# Fitting a helix and a strand to a Paenibacillus serine hydrolase

An exposed β-strand flanked by greasy side chains poses a double chemical problem: its backbone needs precisely aligned hydrogen-bond partners, while the surrounding surface needs nonpolar cover of the right shape. This site on a serine hydrolase from Paenibacillus presented both, with charged residues at its margins. The binder was a 64-residue miniprotein.

Target sequence: MNYFNDLDDSKKGITIKHLLTMSSGLHYPGNEAMIPSKNWTKFVLEQPVEFEPGIQMKYSCGSSHILSAILQKATHMNTAEFAKKHLFAPLGINDFHWYQDTQGTAVGGFGLRMKIEDMLKFGVLYAQNGEWNSKQIIPAEWIARSIHNIPTLESQYGYQWWIMKSNKEECAENKTFYAMGMGGGRGQYIFVNQDRGLVAVFTTIISDDSLLPLQWFNNYILKE

Starting binder: MTFSEIAKKMLEHMKKDLQSIRSSRDPDDEVDMEVYIYDPKTGKYYSYRQRNGKKGIPEEFTER

Backbone model:
């Protein structure tokens, strides 16, 4: 289903893969513009197209929110309830909070709060190719696809994961991938390095240094 | 380097950096961190936590 069929012609080619890889081409004026709007999904869909879908990457919390809205419409379940049933419960994640927009849609771009021990489970799940407690929670092929950069986009972003390149040329591809959330001096990170067989998760409050965990991981784990 | 060597070295550098940051900041400024460094193959991990001037103690144990 193409949710953009009722939009202008420049938006007809936007796919779910474009949203996952941050390559939809839709302008995003920032959370400060979206949050006061009456309908966040409509706000994001009405933004102008800056570039042809699929030709470059530009990070957008709005794209992640559209994905939440798509899931909700396709499943007839709130995205948080869907995730609770199909992802969080199998992982034993029972203590979380997920913010909702003005329409009751779970916010796709931010606002999911959970314990650091539960954040670790997502990194381990990906490190184990989608298996948890001998069950295949996410197909292994989907995991593999999600953590590759998209060569035609020339980006360091897969399906909702940042892809870190080593300073060493022989270690440049798909060695580390990470999820990152930042704001107000806060930082939340999940790092997975399959070559070294480790997962690291951080939560920090360090004013003016919310990027410090990225520097630590790059400088001390990848270089050793 | 083994997982344990990597994890211990990283934690020592992080503690040093945090001590330097804390020493250079207003005592009322928040300098909080929690970290887990985990080996999914063995379940072994190290953790460290610092909250408002208290220091965590790195631990190594197997979780199964």
């Amino acid at each position: 289903m193409n949710y953009f069929n009722d939009l202008d012609d420049s938006k007809k080619g936007i796919t779910i893969k474009h949203l996952l890889t941050m390559s939809s081409g839709l302008h995003y004026p920032g959370n400060e513009a979206m949050i006061p709007s009456k309908n966040w999904t409509k706000f994001v869909l009405e933004q102008p197209v800056e570039f042809e879908p699929g030709i470059q990457m530009k990070y957008s919390c709005g794209s992640s929110h559209i994905l939440s809205a798509i899931l909700q419409k396709a499943t007839h379940m709130n995205t948080a309830e869907f995730a609770k049933k199909h992802l969080f419960a199998p992982l034993g994640i029972n203590d979380f909070h997920w913010y909702q927009d003005t329409q009751g849609t779970a916010v796709g771009g931010f606002g999911l709060r959970m314990k650091i021990e539960d954040m670790l489970k997502f990194g381990v799940l990906y490190a184990q190719n989608g298996e948890w407690n001998s069950k295949q929670i996410i197909p292994a092929e989907w995991i593999a696809r999600s953590i590759h950069n998209i060569p035609t986009l020339e980006s360091q972003y897969g399906y909702q994961w940042w892809i870190m390149k080593s300073n060493k040329e022989e270690c440049a591809e798909n060695k580390t991938f990470y999820a990152m959330g930042m704001g107000g001096g806060r930082g939340q990170y999940i790092f997975v390095n399959q070559d070294r067989g480790l997962v690291a998760v951080f939560t920090t409050i360090i004013s003016d240094d919310s990027l410090l965990p990225l520097q630590w991981f790059n400088n001390y784990i990848l270089k050793e | 380097m083994t997982f344990s060597e990597i994890a211990k070295k990283m934690l020592e550098h992080m503690k040093k950096d945090l001590q330097s940051i804390r020493s250079s900041r207003d005592p009322d400024d928040e300098v909080d961190m929690e970290v887990y460094i985990y080996d999914p193959k063995t379940g072994k991990y190290y953790s460290y936590r610092q909250r408002n001037g208290k220091k965590g103690i790195p631990e190594e144990f197997t979780e199964r």

In the starting model, binder residues 32 to 38 paired with the target strand running from V199 to I205, and the binder's first helix lay against target W216, Y220 and I221. Throughout, residues numbered above 100 belong to the target and the rest to the binder.

At each step, a script mutated the parent sequence, meaning the best design so far. All structures and outcomes here were predicted by computation, and none was checked by experiment.

## 1. I21->V

The I21->V variant was predicted to lose affinity for the target. In the binder's helix, I21 had rested against target I206, whereas valine, one carbon smaller, only grazed L212. The shorter side chain probably lacked the reach to pack well here. The parent sequence was kept.

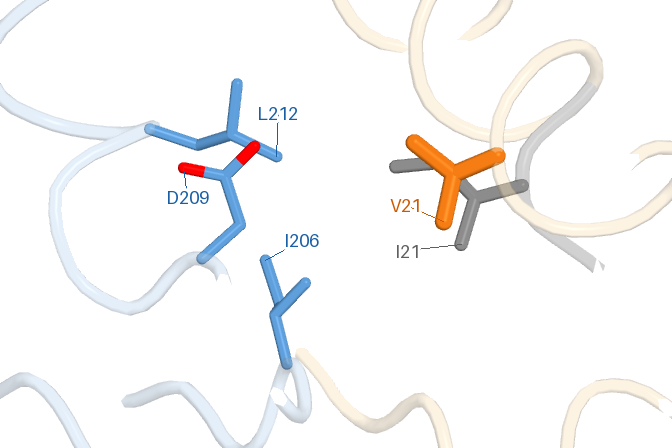
I21->V near target I206, D209 and L212, with the old side chain in gray, the new one in orange and target residues in blue. Throughout, dashed lines are the polar contacts of just the one model drawn; the description keeps to bonds found in a majority of the models.

## 2. L18->A

With L18->A in place, the target was expected to be held more weakly. This helix leucine had covered part of target W216, but alanine made no lasting contact. A lone methyl group was presumably too little cover for a broad indole ring, and the leucine stayed.

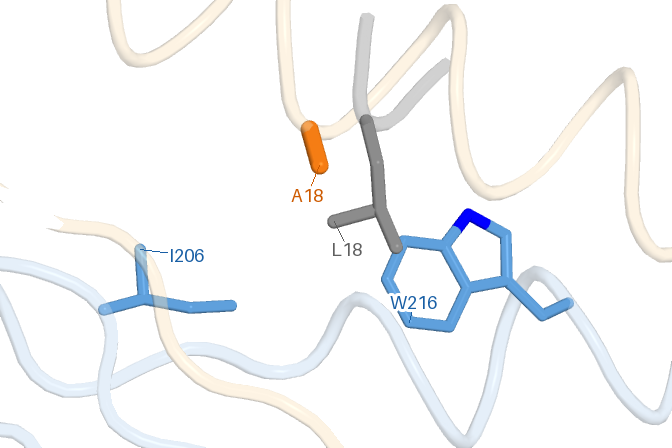
L18->A beside target I206 and W216.

## 3. H13->M/M14->V/I21->F

When H13->M/M14->V/I21->F was introduced, the modelled complex was weaker. M13 reached target W216 as well as Y220, but V14 gave up methionine's contacts with F202 and W216, and F21 left I206 to brush S207 and D208. Binder L18 also lost W216, and R25 lost its hydrogen bond to the S207 backbone. Poorer packing along the helix was a plausible cause, though no single mutation could be blamed. All three were discarded.

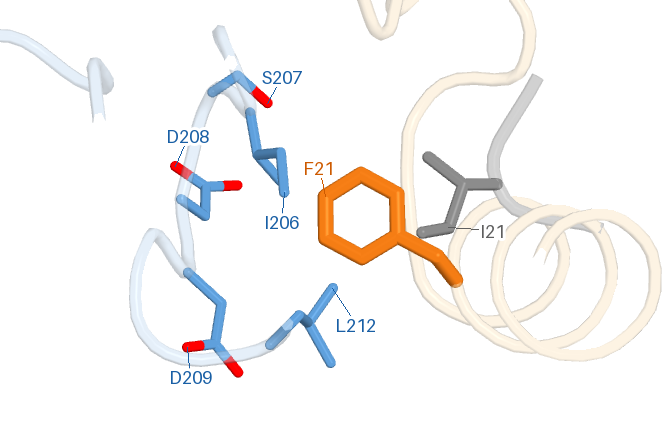
I21->F with target I206, S207, D208, D209 and L212.

## 4. V35->E

Modelling V35->E suggested far poorer binding. V35, in the middle of the binder's pairing strand, had sat against target F202, and the variant could not be placed on the target with confidence. Burying a carboxylate beside a phenyl ring strips away its water without supplying a polar partner, which likely explained the loss. Valine was retained.

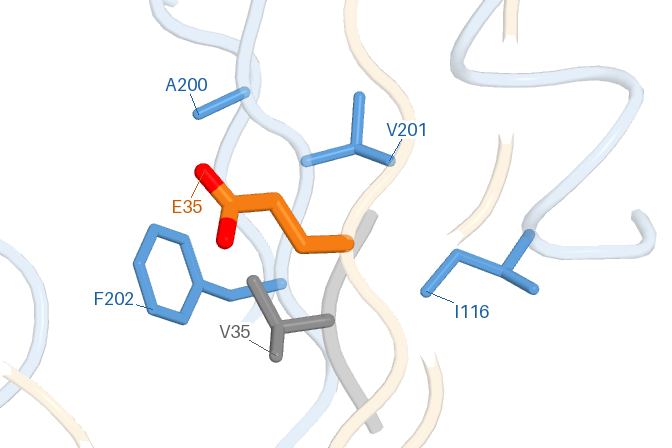
V35->E laid onto the parent's pose, with target I116, A200, V201 and F202.

## 5. E34->G/I37->E/Y38->G

The predicted interface for E34->G/I37->E/Y38->G was far worse than that of the parent sequence. E34 had touched target I116 and Y38 had covered L120 and V124, while their backbones paired with T203 and V199. I37 had only skimmed V199 and A200. No reliable binding arrangement emerged for the variant. Glycine removes side-chain packing and makes strands floppy, and the new charge may have added to the damage, but these effects were not separated. The set was dropped.

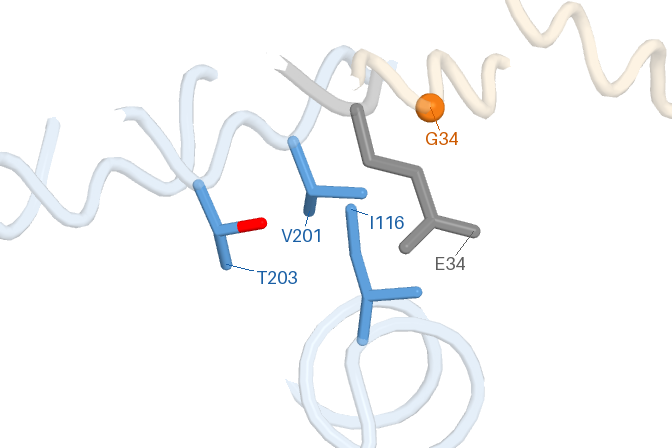
E34->G superimposed on the parent's pose, with target I116, V201 and T203.

## 6. L18->F/E30->V/Y36->W

With L18->F/E30->V/Y36->W, the binder's computed hold on the target was about unchanged. In the helix, F18 kept target W216 and added I206, while V30 in the loop still touched I205. On the strand, W36 gained L120 but lost tyrosine's hydrogen bond to E117. Elsewhere, binder M14 gained I221 and P40 lost V199. Gains and losses may have cancelled, or each may have mattered little. The parent sequence stood.

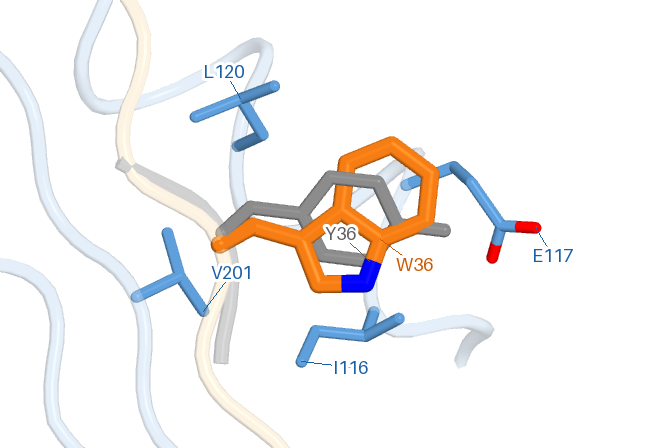
Y36->W among target I116, E117, L120 and V201.

## 7. H13->F

The H13->F variant was predicted to lose affinity. Both rings lay against target Y220 from the same helix position, so the contacts did not explain the difference. Histidine's polarity may have suited this spot, an idea also consistent with the methionine in step 3. H13 remained.

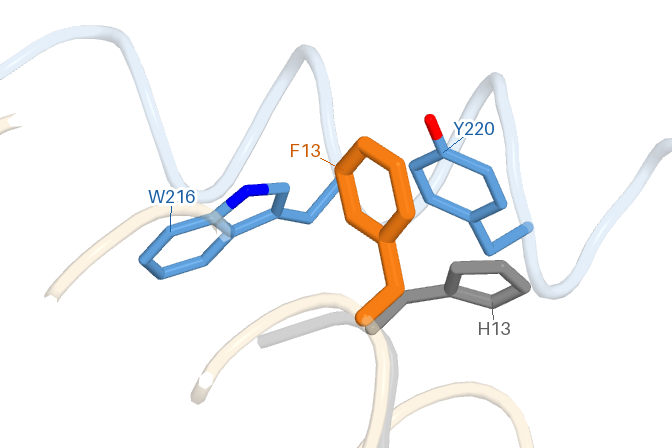
H13->F next to target W216 and Y220.

## 8. D32->E

Once D32->E was made, the target was expected to be held more tightly. At the start of the binder's strand, glutamate kept aspartate's backbone hydrogen bond and packing with target I205, and farther away binder M10 gained F217. The local contacts offered no clear reason, although glutamate generally suits a β-strand better than aspartate and may have steadied the pairing. E32 entered the parent sequence.

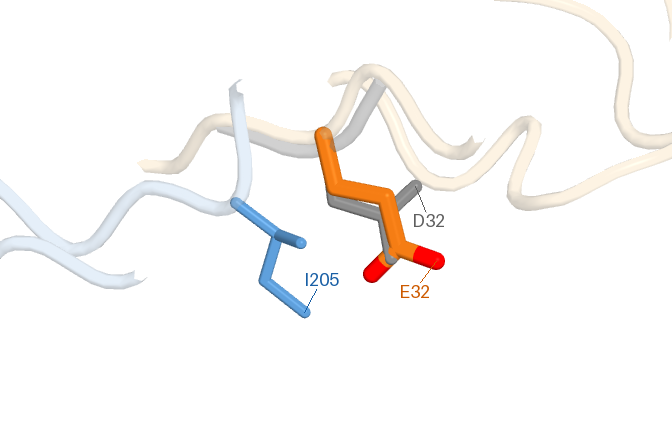
D32->E alongside target I205.

## 9. I6->K/R25->L/E34->D

Introducing I6->K/R25->L/E34->D gave a weaker modelled complex. In the helix, I6 had leaned on target R196. Lysine formed a salt bridge with E224 and a hydrogen bond to the I221 backbone, but brought its positive charge close to that arginine. In the loop, L25 touched S207 without the former hydrogen bond, and on the strand D34 kept its backbone pairing but lost I116. Repulsion and lost packing may together have outweighed the new salt bridge. None of the mutations was kept.

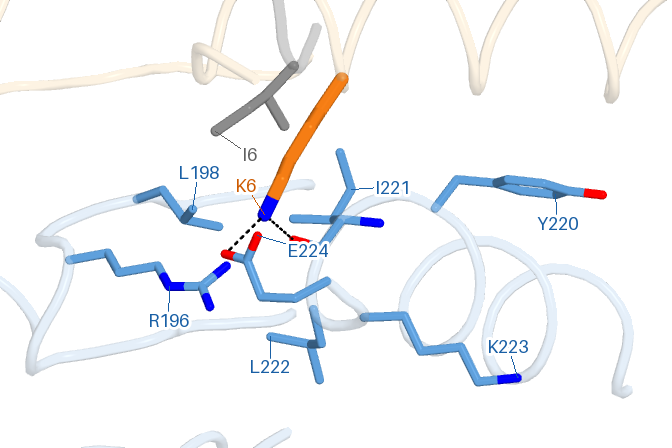
I6->K with target R196, L198 and the stretch from Y220 to E224.

## 10. M14->S/R25->L/Y36->R

The prediction for M14->S/R25->L/Y36->R pointed to far poorer binding. R36 formed a salt bridge with target E117 and preserved the backbone bond to V201. However, S14 lost the contacts with F202 and W216, and L25 scarcely reached S207. The binder shifted, parting I6 from R196, M10 from F217 and I21 from I206. A small polar residue facing aromatic rings was a reasonable suspect, though it was not tested alone. The parent sequence was unchanged.

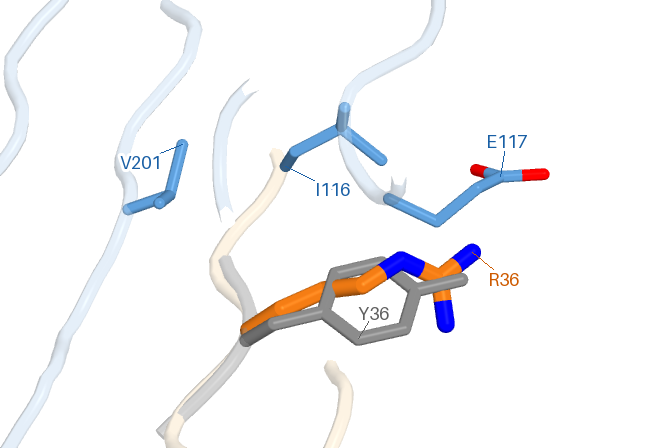
Y36->R with target I116, E117 and V201.

## 11. I6->Y/M14->F/V31->I

The interface computed for I6->Y/M14->F/V31->I was better than that of the parent sequence. Y6 lay against target L198, I221 and E224 and formed hydrogen bonds to R196 and the I221 backbone. Unlike lysine, it offered polar contacts without putting a positive charge beside the arginine. F14 kept F202 and W216 and extended to Y220 and I221, while I31 in the loop remained marginal.

The helix's other contacts rearranged, with L18 trading W216 for I206 and I21 losing I206. The two new rings seemed the likeliest contributors, but their shares were unknown. All three mutations were carried forward.

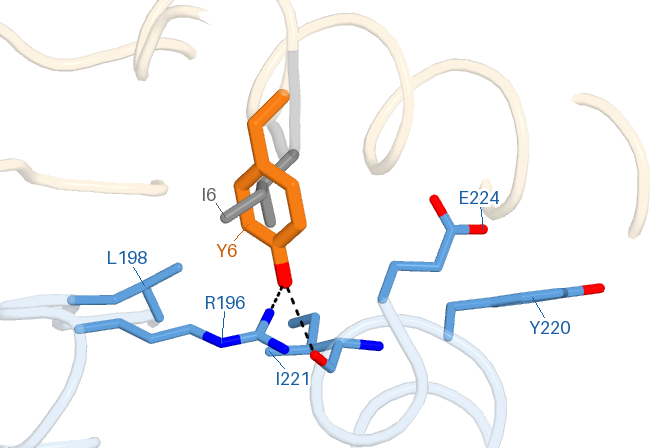
I6->Y among target R196, L198, Y220, I221 and E224.

## 12. Y38->L

With Y38->L, the binder's predicted hold tightened. At the end of the strand, leucine preserved tyrosine's contacts with target L120 and V124 and its backbone bond to V199, and it also nestled against V199. Binder L18 regained W216, I21 reached L212 and Y36 reached L120, although Y6 lost its packing with I221. A compact aliphatic side chain apparently fitted this patch better than a long phenol. L38 joined the parent sequence.

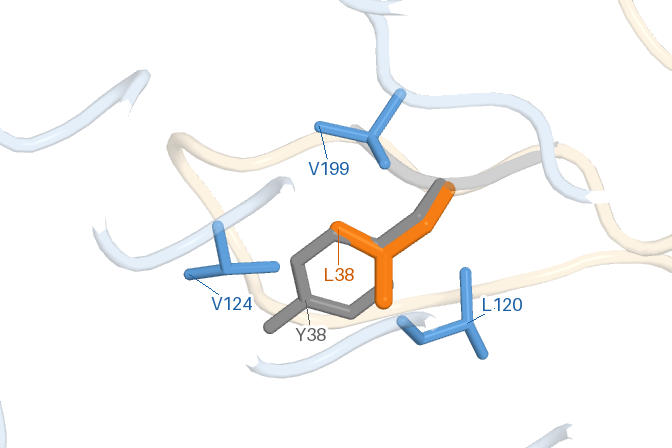
Y38->L against target L120, V124 and V199.

## 13. Y6->L/M10->F/P58->G

The Y6->L/M10->F/P58->G variant was predicted to lose affinity. L6 could not make tyrosine's hydrogen bonds to target R196 and the I221 backbone. F10 reached F202 and W216, but its helix neighbour F14 lost Y220 and I221, suggesting that the rings competed for space. Loop position 58 had no persistent target contact before or after, though glycine could have loosened the binder itself. The causes remained entangled, and the variant was set aside.

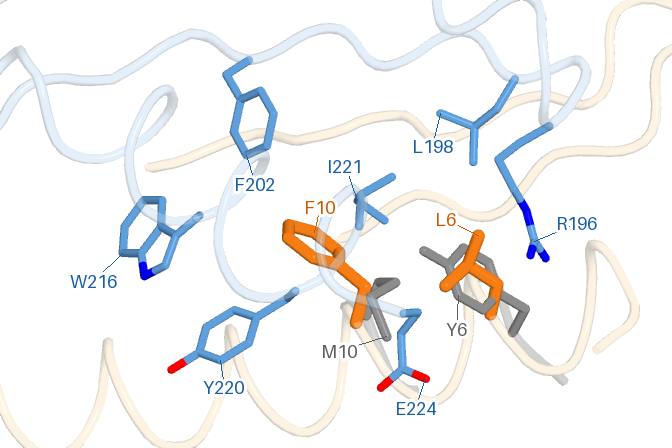
Y6->L/M10->F with target R196, L198, F202, W216, Y220, I221 and E224.

## 14. D17->S

With D17->S in place, the target was expected to be held far more weakly. From the helix, D17 had hydrogen-bonded to both target W216 and Y220. Serine still touched W216 but made neither bond, and contacts changed at binder Y6, M10 and F14. A carboxylate can accept hydrogen bonds from an indole NH and a phenol hydroxyl at once, and that bridge probably helped position the helix. D17 was retained.

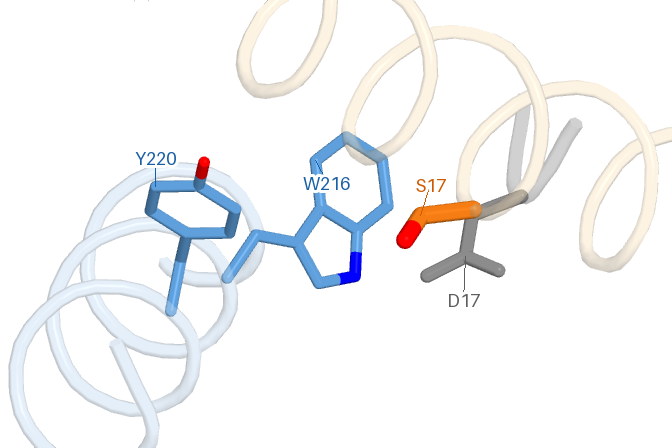
D17->S facing target W216 and Y220.

## 15. E59->Q

When E59->Q was introduced, the modelled complex was far weaker. Neither residue at this binder loop position made a stable contact with the target, yet Y6 lost its packing with R196, L18 with W216 and P40 with A127. Direct contacts did not account for so large an effect. Removing the charge might have altered the binder's own structure or its longer-range electrostatics. The glutamate stayed.

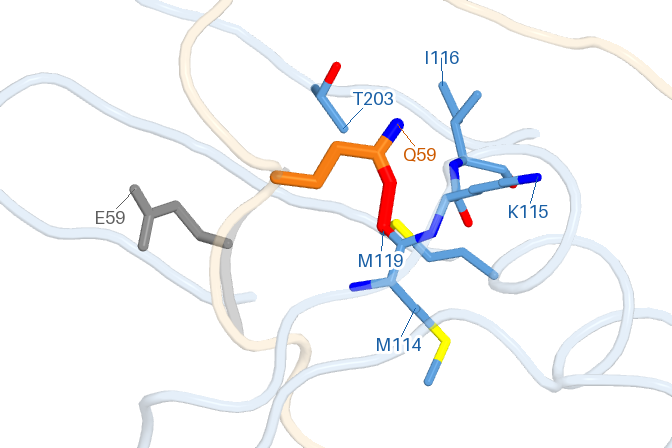
E59->Q, with the old binder laid onto the new pose, and target M114, K115, I116, M119 and T203.

## 16. K9->L

Modelling K9->L suggested poorer binding. K9 in the helix had formed a salt bridge with target E224, whereas leucine found no steady partner on the target. Binder Y6 and M10 gained contacts, while F14 and P40 lost some. The missing charge pair was the simplest explanation, and the lysine was kept.

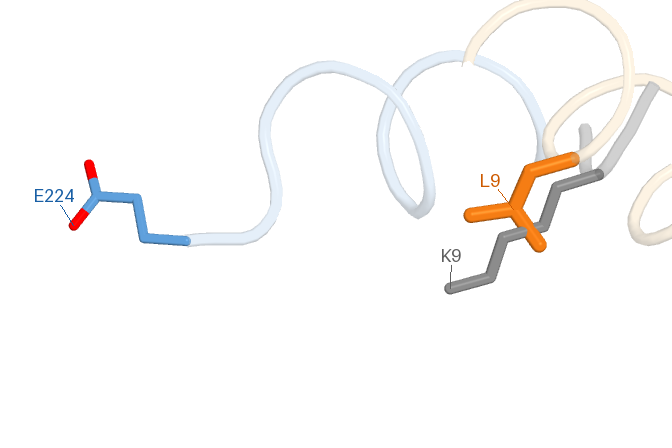
K9->L opposite target E224.

## What this target wants from a binder

The best design came from step 12 and carried I6->Y/M14->F/V31->I/D32->E/Y38->L. It was predicted to bind far better than the starting design, with a confidently modelled interface.

Final binder: MTFSEYAKKMLEHFKKDLQSIRSSRDPDDEIEMEVYILDPKTGKYYSYRQRNGKKGIPEEFTER

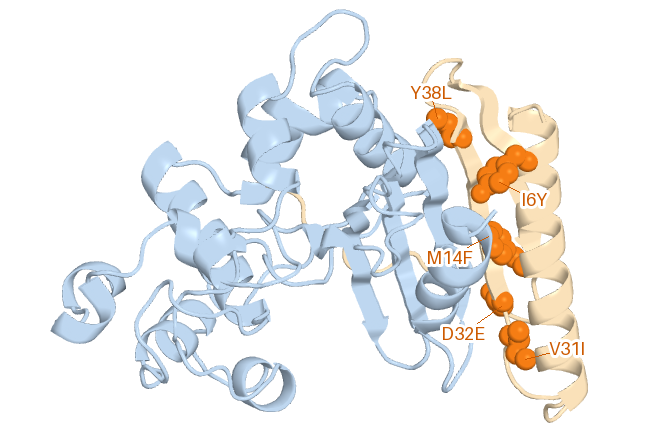
The final complex, with the target in pale blue, the binder in pale orange and side chains that differ from the start as orange spheres.

The predictions favored a binder strand whose backbone at positions 32, 34, 36 and 38 paired with target I205, T203, V201 and V199. Along it, they preferred glutamate to aspartate at 32, nonpolar valine at 35 against F202, and leucine to tyrosine at 38 against L120, V124 and V199. The best design also kept an aromatic residue at 36, over I116 and E117.

On the helix, they favored D17 as a hydrogen-bond partner for target W216 and Y220, with histidine at 13, lysine at 9 opposite E224, and the nonpolar reach of L18 and I21. Tyrosine at 6 and phenylalanine at 14 appeared well suited to the polar rim and the aromatic cluster respectively, though the evidence for both came from combined mutations.

The models argued against putting an acid at 35, shortening the helix's contact residues, or removing the charge at 9, 17 or 59, even though the last had no lasting contact with the target. Combinations that put glycine in the strand or added a ring at 10 beside F14 also fared poorly. New salt bridges did not rescue predicted binding in variants that also gave up nonpolar packing.